The target is a DUF4258 domain-containing protein from Chloroflexota.

Target sequence: MSANLVITDHARQRMARRNVSKQQLSFILEHGEETHCAGARLVHLRRKDIPEPLRRVDKFARLEGVTVVLSSDSPTVMTVWRNRRHGLRRIRDKPRYSC

Starting nanobody, numbered sequentially along the chain like the target: QVQLVEYGGGSVQAGGYLRLSCVASGSTFSLGGMGWYRQAPGKERELVASIYSYGLPNYADSVKGRFTISRDNAKNTVYLQMNSLKPEDTAVYYCAAWRRASRRFAYWGQGTQVTVSS

Modelled complex:
Amino acid sequence: MSANLVITDHARQRMARRNVSKQQLSFILEHGEETHCAGARLVHLRRKDIPEPLRRVDKFARLEGVTVVLSSDSPTVMTVWRNRRHGLRRIRDKPRYSC
Amino acid sequence: QVQLVEYGGGSVQAGGYLRLSCVASGSTFSLGGMGWYRQAPGKERELVASIYSYGLPNYADSVKGRFTISRDNAKNTVYLQMNSLKPEDTAVYYCAAWRRASRRFAYWGQGTQVTVSS
């Protein structure tokens, strides 16, 4: 995780509620697929984004389906969410602002 | 735009030690992994050690147990502690860094010479 990453109070609360540590956040940001959506960048972690050896490690495997929402033009984490059981389709069905 | 600068190269006797450092500057938020490659004369450049932004290291078999990679994210710096050096470790050592979410990009330093004498 770079020295310039900023985590908002809202994002910190969401991370705590979902049991996502700063290390796990960095993991998602390093490996996840980035999508640019209307004023935000979304970094979503799919199973295939998890390095093969780490798919067997619960600390990282459990992060599948987590999305980190970044400001569009700064290293600011705005919030964190988890897609529901049908996650990727649910993301695509959201209003255009989210994608 | 990331710039990488290596420090700490030099000459030592076999059995000695050196510590290399590499400082990244510029758009460092875009970085994921960082690491070290080396190239001896007449040989291909090879990975020595790498470390992800979240702290997991990886080592070439030839250096496991002798070299230690570490990373200070607050300083955008990666270190390579090289112990029990052997003449076959003689090479130019290059710092490298990868973009997050894209394994196709790498940034390279200019290299620092490490020479291990018998």
């Amino acid at each position: 995780m770079s020295a310039n990453l900023v985590i908002t109070d809202h994002a910190r609360q969401r991370m705590a509620r979902r049991n996502v540590s700063k290390q796990q956040l960095s993991f998602i940001l390093e490996h996840g697929e980035e999508t640019h959506c209307a004023g935000a960048r979304l970094v979503h972690l799919r199973r295939k984004d998890i390095p093969e050896p780490l798919r067997r490690v619960d600390k990282f495997a459990r992060l599948e389906g987590v999305t980190v929402v970044l400001s569009s033009d700064s290293p600011t984490v705005m919030t964190v969410w988890r897609n529901r059981r049908h996650g990727l389709r649910r993301i695509r069905d959201k209003p255009r602002y989210s994608c | 735009q990331v710039q990488l600068v290596e420090y700490g190269g030099g000459s030592v006797q076999a059995g000695g030690y050196l510590r290399l450092s590499c400082v990244a500057s510029g758009s460092t938020f875009s970085l994921g992994g960082m690491g070290w490659y080396r190239q001896a004369p007449g040989k291909e450049r090879e990975l020595v050690a790498s470390i992800y932004s979240y702290g997991l290291p990886n080592y070439a078999d030839s250096v496991k147990g002798r070299f230690t990679i570490s990373r200070d994210n607050a300083k955008n710096t990666v270190y390579l502690q090289m112990n029990s050096l052997k003449p076959e470790d003689t090479a130019v050592y290059y710092c490298a860094a990868w973009r997050r979410a894209s394994r196709r990009f790498a940034y390279w330093g200019q290299g620092t010479q490490v020479t291990v004498s018998s």

All structures here, and all verdicts on whether a change helps binding, are computed rather than measured.

Problem: Can the F29I/Y52R/Y54F design be expected to out-bind the starting nanobody, our initial baseline?

Solution: No, it is predicted to fall far short. In the baseline, binder F29 in CDR1 rests against target S2, L5, L70 and P75. In CDR2, Y52 lies on target E30 and H31, while Y54 covers the helical residues S26, F27, E30, H31 and F60 and hydrogen-bonds to H31. Phenylalanine lacks the hydroxyl for that bond, but the design cannot be placed reliably, and any of the changes could be responsible.

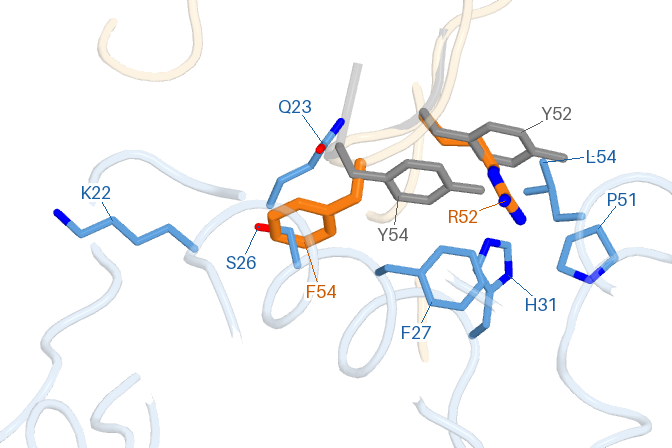
Y54F and Y52R laid onto the baseline pose near target F27 and H31, with old side chains gray, new ones orange and target residues blue. The close-ups each come from a single predicted structure, whose polar contacts are dashed; the text counts only contacts that most of the models share.

Problem: How does F29W/Y54M/R100Y alter the modelled interaction?

Solution: It is greatly diminished, and no dependable binding arrangement emerges. Binder R100 in CDR3 normally leans on target L29 and E30 and hydrogen-bonds to the L29 backbone. The design replaces it, enlarges F29 and removes the Y54 ring all at once, so the causes cannot be separated.

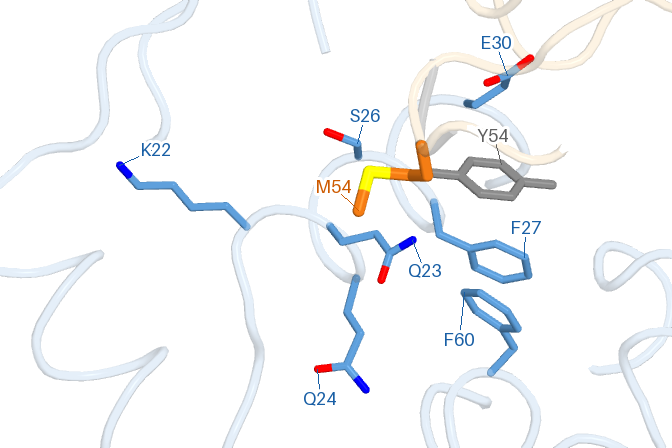
Y54M laid onto the baseline pose beside target S26, F27, E30 and F60.

Problem: With Y54V alone, would the binder be predicted to hold the target more firmly?

Solution: No, far less firmly, and its position becomes uncertain. This time position 54 is isolated. Short, branched valine probably cannot span the surface from target S26 to F60, and its side chain offers H31 no hydrogen bond.

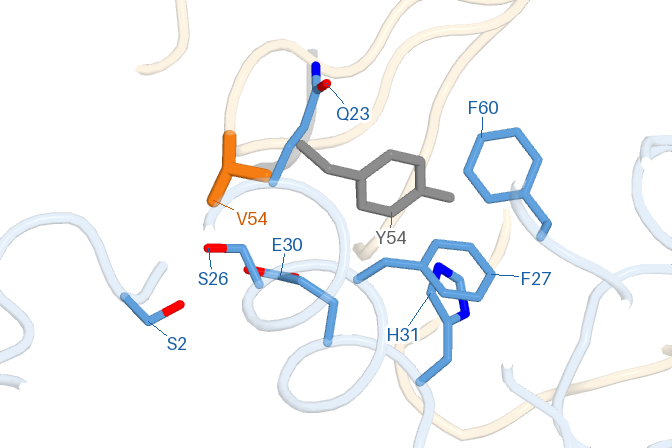
Y54V among target S26, F27, H31 and F60.

Problem: Should we expect L56V/R100F/A101R to boost binding?

Solution: Yes, a boost is predicted, and this design becomes the baseline. Binder A101 made only a backbone-to-backbone hydrogen bond with target E30. R101 keeps it, adds a salt bridge to E34 and a hydrogen bond to the L29 backbone, and lies against target G32 and V43, though near the like-charged R41.

Binder F100 retains the packing on target L29 and E30, giving up the old arginine's hydrogen bond but also its proximity to R41. In CDR2, V56 meets target F60 where leucine met L54. Elsewhere, binder T28 gains a hydrogen bond to target N4, and F29 leaves target L5 and L70. The salt bridge is an attractive explanation, but the credit belongs to the set.

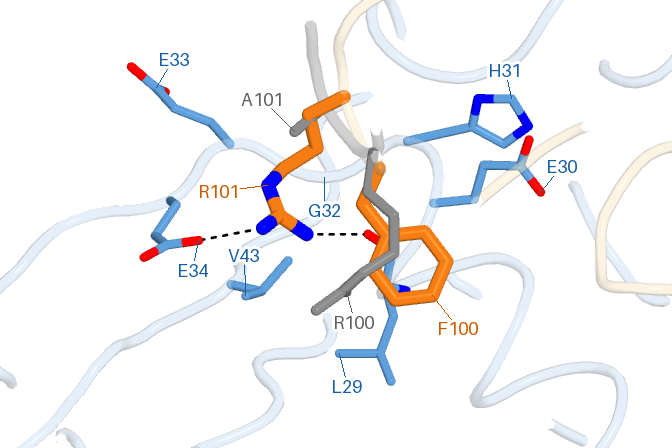
A101R and R100F beside target L29, E30, E34 and V43.

Problem: What about Y52P/S53P/Y54W: is it worth making?

Solution: Probably not; binding is predicted to fall steeply, with no trustworthy model of the complex. Binder S53 hydrogen-bonds to target E30 through both backbone and side chain, and proline can donate neither bond. Consecutive prolines may also distort CDR2, while both tyrosines are replaced too.

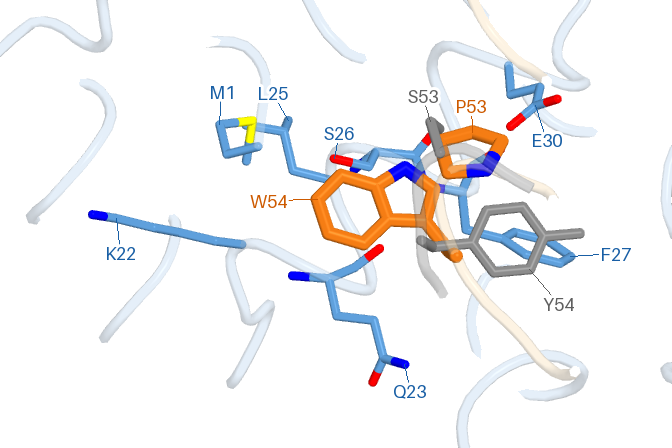
Y54W and S53P laid onto the baseline pose near target S26, F27 and E30.

Problem: Does F100S improve complementarity with the target?

Solution: No, predicted binding worsens sharply, and the binder finds no convincing placement. Both phenylalanine and the original arginine are large enough to lie against target L29 and E30. Serine is probably too small to supply that packing.

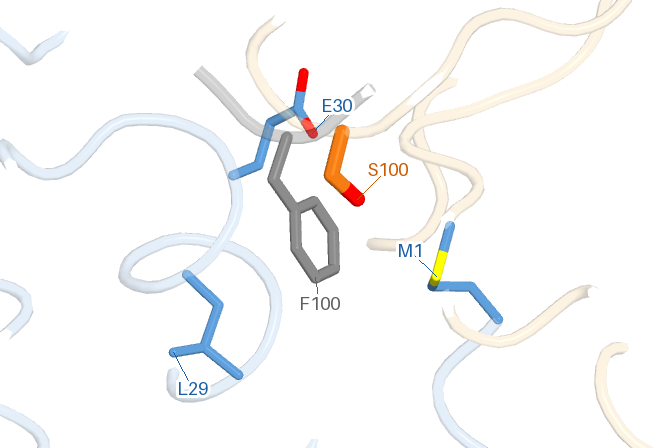
F100S beside target L29 and E30.

Problem: Can G32P/F100Y/R101L out-bind the baseline in the model?

Solution: No, it falls far short and yields no reliable complex. Binder G32 only grazes target E30, but its neighbour G33 hydrogen-bonds to that glutamate, and proline could disturb the local backbone. Leucine at 101 cannot form the salt bridge with target E34, and tyrosine adds a hydroxyl at 100. Their separate effects are unknown.

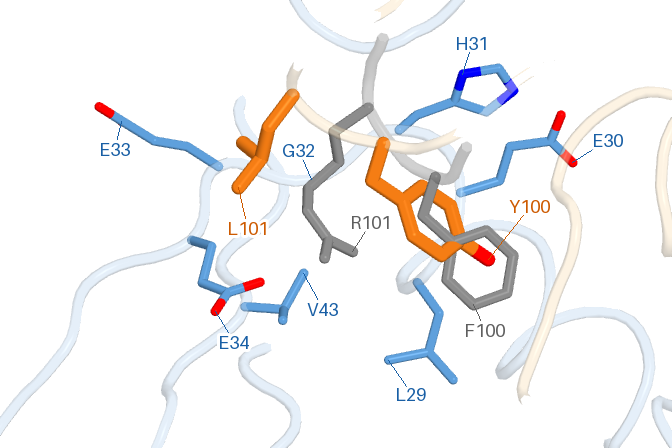
R101L and F100Y laid onto the baseline pose near target L29, E30 and E34.

Problem: What does Y54W by itself do to the computed interaction?

Solution: It weakens it greatly, leaving the binding geometry unresolved. In this baseline, binder Y54 is surrounded by target Q23, S26, F27, E30, H31, L54 and F60. Tryptophan is aromatic and can donate a hydrogen bond, but it is wider and its donor sits elsewhere. Taken with valine, this suggests a site fitted to tyrosine's particular shape.

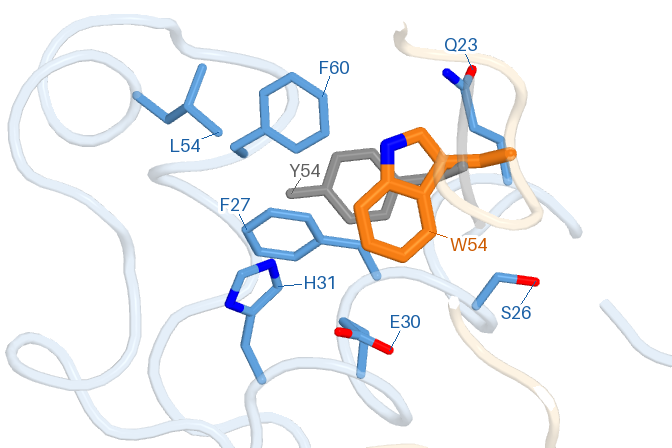
Y54W among target Q23, F27, H31, L54 and F60.

Problem: Would R101I give a firmer predicted hold?

Solution: No, a much weaker one. Isoleucine merely brushes target E34, and the salt bridge, the hydrogen bonds to L29 and E30, and the packing on target G32 and V43 all disappear. Even the original alanine kept the backbone bond to E30, so beyond losing the charge, isoleucine's branching may fit poorly here.

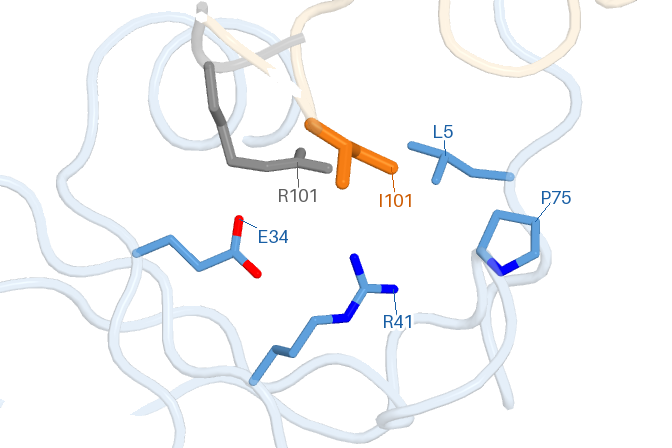
R101I near target E34 and R41, with the old binder laid onto the new pose.

Problem: Is G32A/S53T/Y54G likely to boost binding?

Solution: No, expect a large decline, with no well-defined complex. Alanine at binder 32 and threonine at 53 each add only a methyl group, though close to target E30. Glycine at 54 removes the whole tyrosine side chain, which is the likeliest cause given the result with valine.

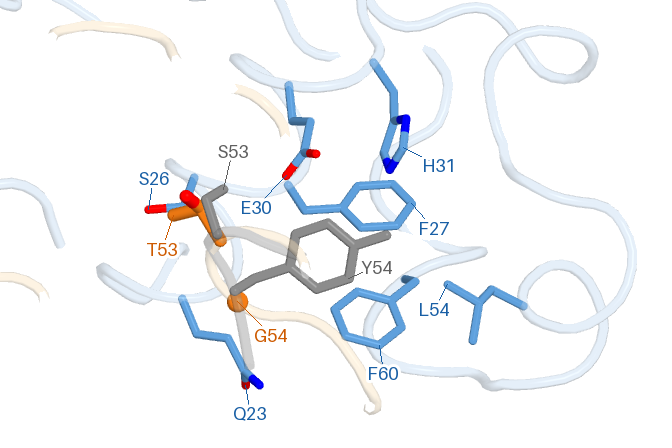
Y54G and S53T laid onto the baseline pose near target F27, E30 and H31.

Problem: Is W98R worth making?

Solution: Probably, yes. A gain in binding is predicted, and the change joins the baseline. Binder W98 in CDR3 has no consistent contact with the target, and R98 only just reaches E30. Meanwhile, binder R101 loses both its packing on target V43 and its closeness to R41. A positive charge near E30, or relief of that repulsion, may help, but the contacts do not settle it.

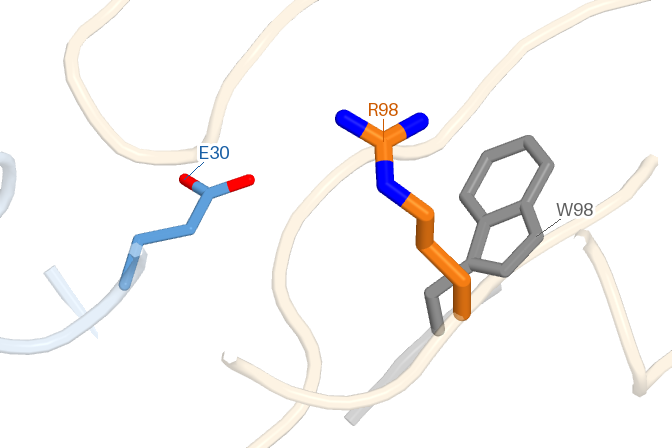
W98R near target E30.

Problem: Does F29L/Y54R/F100W make for a better-matched interface?

Solution: No, computed binding is much worse, and the binder's placement is unclear. Binder F29 by now rests only on target P75, so leucine has little to disturb. More plausible causes are a flexible, charged arginine replacing the Y54 ring beside target F27 and F60, or the larger ring at 100 crowding target L29 and E30.

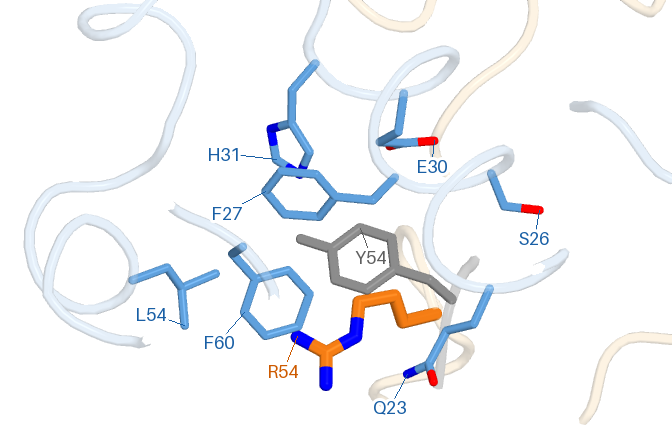
Y54R among target F27, H31, L54 and F60.

Problem: Can F29S/R103K/R104E be expected to beat the baseline?

Solution: Yes, it can, and all three changes carry forward. Where binder F29 packed on target P75, serine makes only glancing contact with N4 and P75. CDR3 positions 103 and 104 have no lasting target contact before or after. The gains appear in the framework: binder R71 settles against target M1, and N73 hydrogen-bonds to the S2 backbone and to N4. A smaller residue 29 may let the target's N-terminus nestle closer, though the altered CDR3 charge could also contribute.

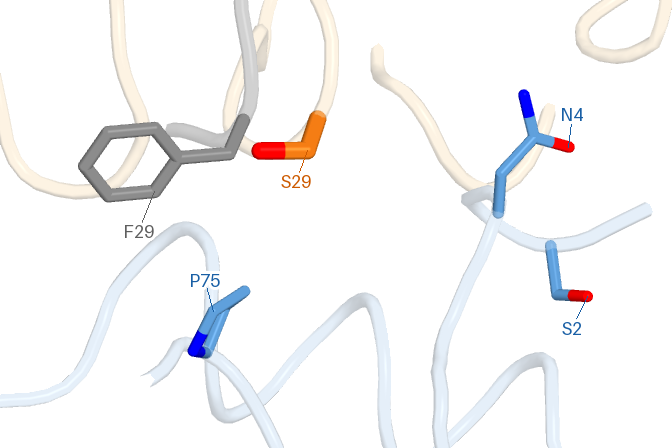
F29S near target S2, N4 and P75.

Problem: How does G32E/Y54N/R98W affect the predicted interaction?

Solution: It is greatly diminished, and no credible complex results. Glutamate at binder 32 would bring negative charge toward target E30, just as tryptophan at 98 withdraws the positive charge nearby and undoes an earlier gain. Asparagine can hydrogen-bond but probably cannot cover the surface that Y54 does. Each could contribute.

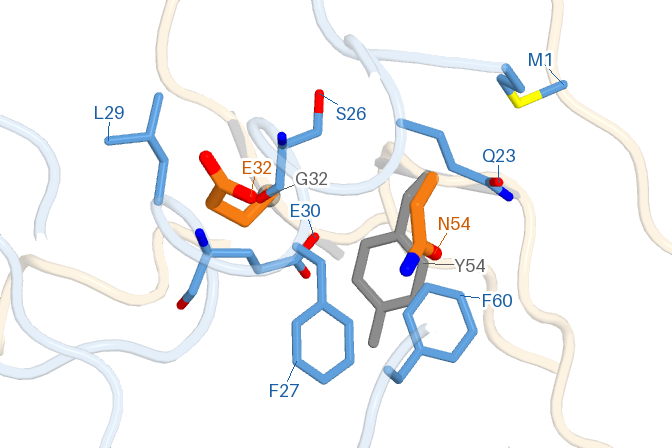
Y54N and G32E laid onto the baseline pose near target S26, F27 and E30.

Problem: With S29W/Y52M/G55M, would the modelled grip be firmer?

Solution: No, far looser, despite added packing. Binder W29 presses on target N4, L5 and P75, and M55 lies on Q23 where glycine only skimmed M1. Binder F100 reaches target S26, and R101 engages E30 further. However, M52 keeps only E30 of the tyrosine's partners, losing H31, and binder G33 and S53 lose their hydrogen bonds to E30. The new contacts apparently cannot replace that network, though which change disrupts it is unclear.

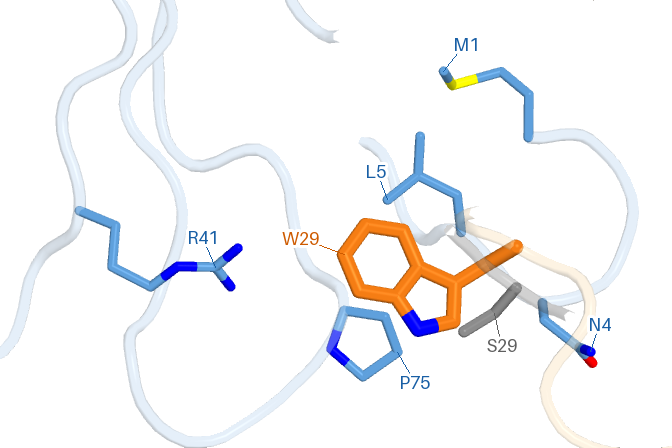
S29W beside target N4, L5 and P75.

Problem: Should G32D/S53K/G55Q be expected to strengthen binding?

Solution: No, a steep decline is predicted, and the docking is unreliable. Lysine at binder 53 might seem a natural partner for target E30, but it is much longer than the serine that bonds there at close range. Aspartate at 32 could repel E30, and replacing both glycines may strain their loops.

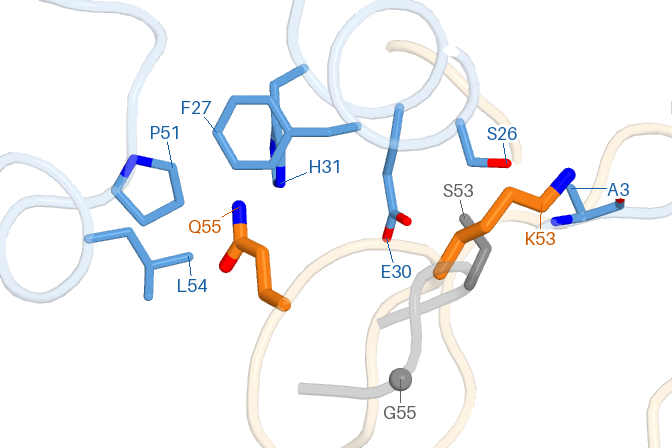
S53K and G55Q laid onto the baseline pose near target F27, E30 and H31.

Problem: Is Y54N/F100I/R101F worth a try?

Solution: Probably not; predicted binding drops heavily, and no binding mode can be trusted. The design gives up the binder's Y54 ring, the F100 ring on target A3, L29 and E30, and the R101 salt bridge to E34. Each position has already proved sensitive on its own.

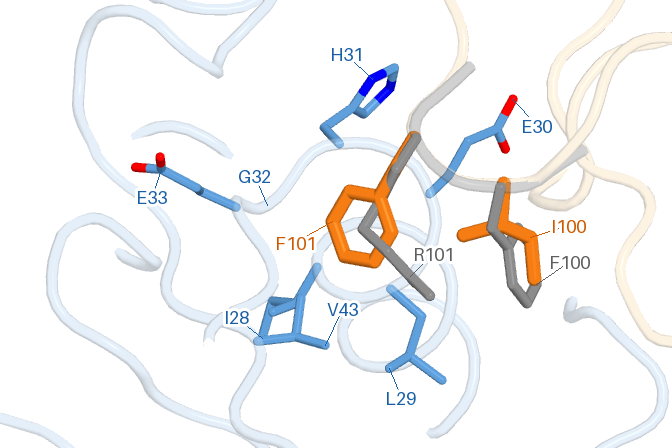
R101F and F100I laid onto the baseline pose near target L29, E30 and V43.

The best design carries F29S/L56V/W98R/R100F/A101R/R103K/R104E. Its interface is modelled with confidence, and it is predicted to bind far better than the starting nanobody.

Final sequence: QVQLVEYGGGSVQAGGYLRLSCVASGSTSSLGGMGWYRQAPGKERELVASIYSYGVPNYADSVKGRFTISRDNAKNTVYLQMNSLKPEDTAVYYCAARRFRSKEFAYWGQGTQVTVSS

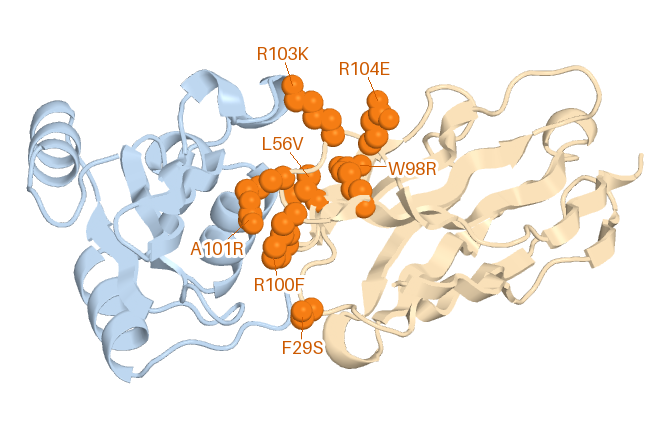
The whole final complex, with the target pale blue, the binder pale orange and side chains that differ from the start as orange spheres.

What, then, does this target want? The predictions favor a binder built around the helix from target Q23 to H31, especially E30. That glutamate is held by hydrogen bonds from binder G33, S53 and the backbone of R101, with Y52 lying alongside. Binder position 54 calls for tyrosine, covering target F27 and F60 and bonding to H31. Position 100 needs a sizeable side chain against target L29 and E30, with phenylalanine in the best design. Position 101 favors arginine reaching target E34, and 98 favors arginine over tryptophan. Serine at 29, valine at 56 and framework contacts with the target's N-terminus accompany the gains, without being shown to cause them.

The predictions argue against replacing Y54, shrinking 100 to serine or putting a bulky hydrophobic residue at 101. Changes to binder G32, Y52, S53 and G55 also fare badly, though only tested in combination. Above all, they discourage trading the hydrogen bonds around target E30 for extra packing elsewhere.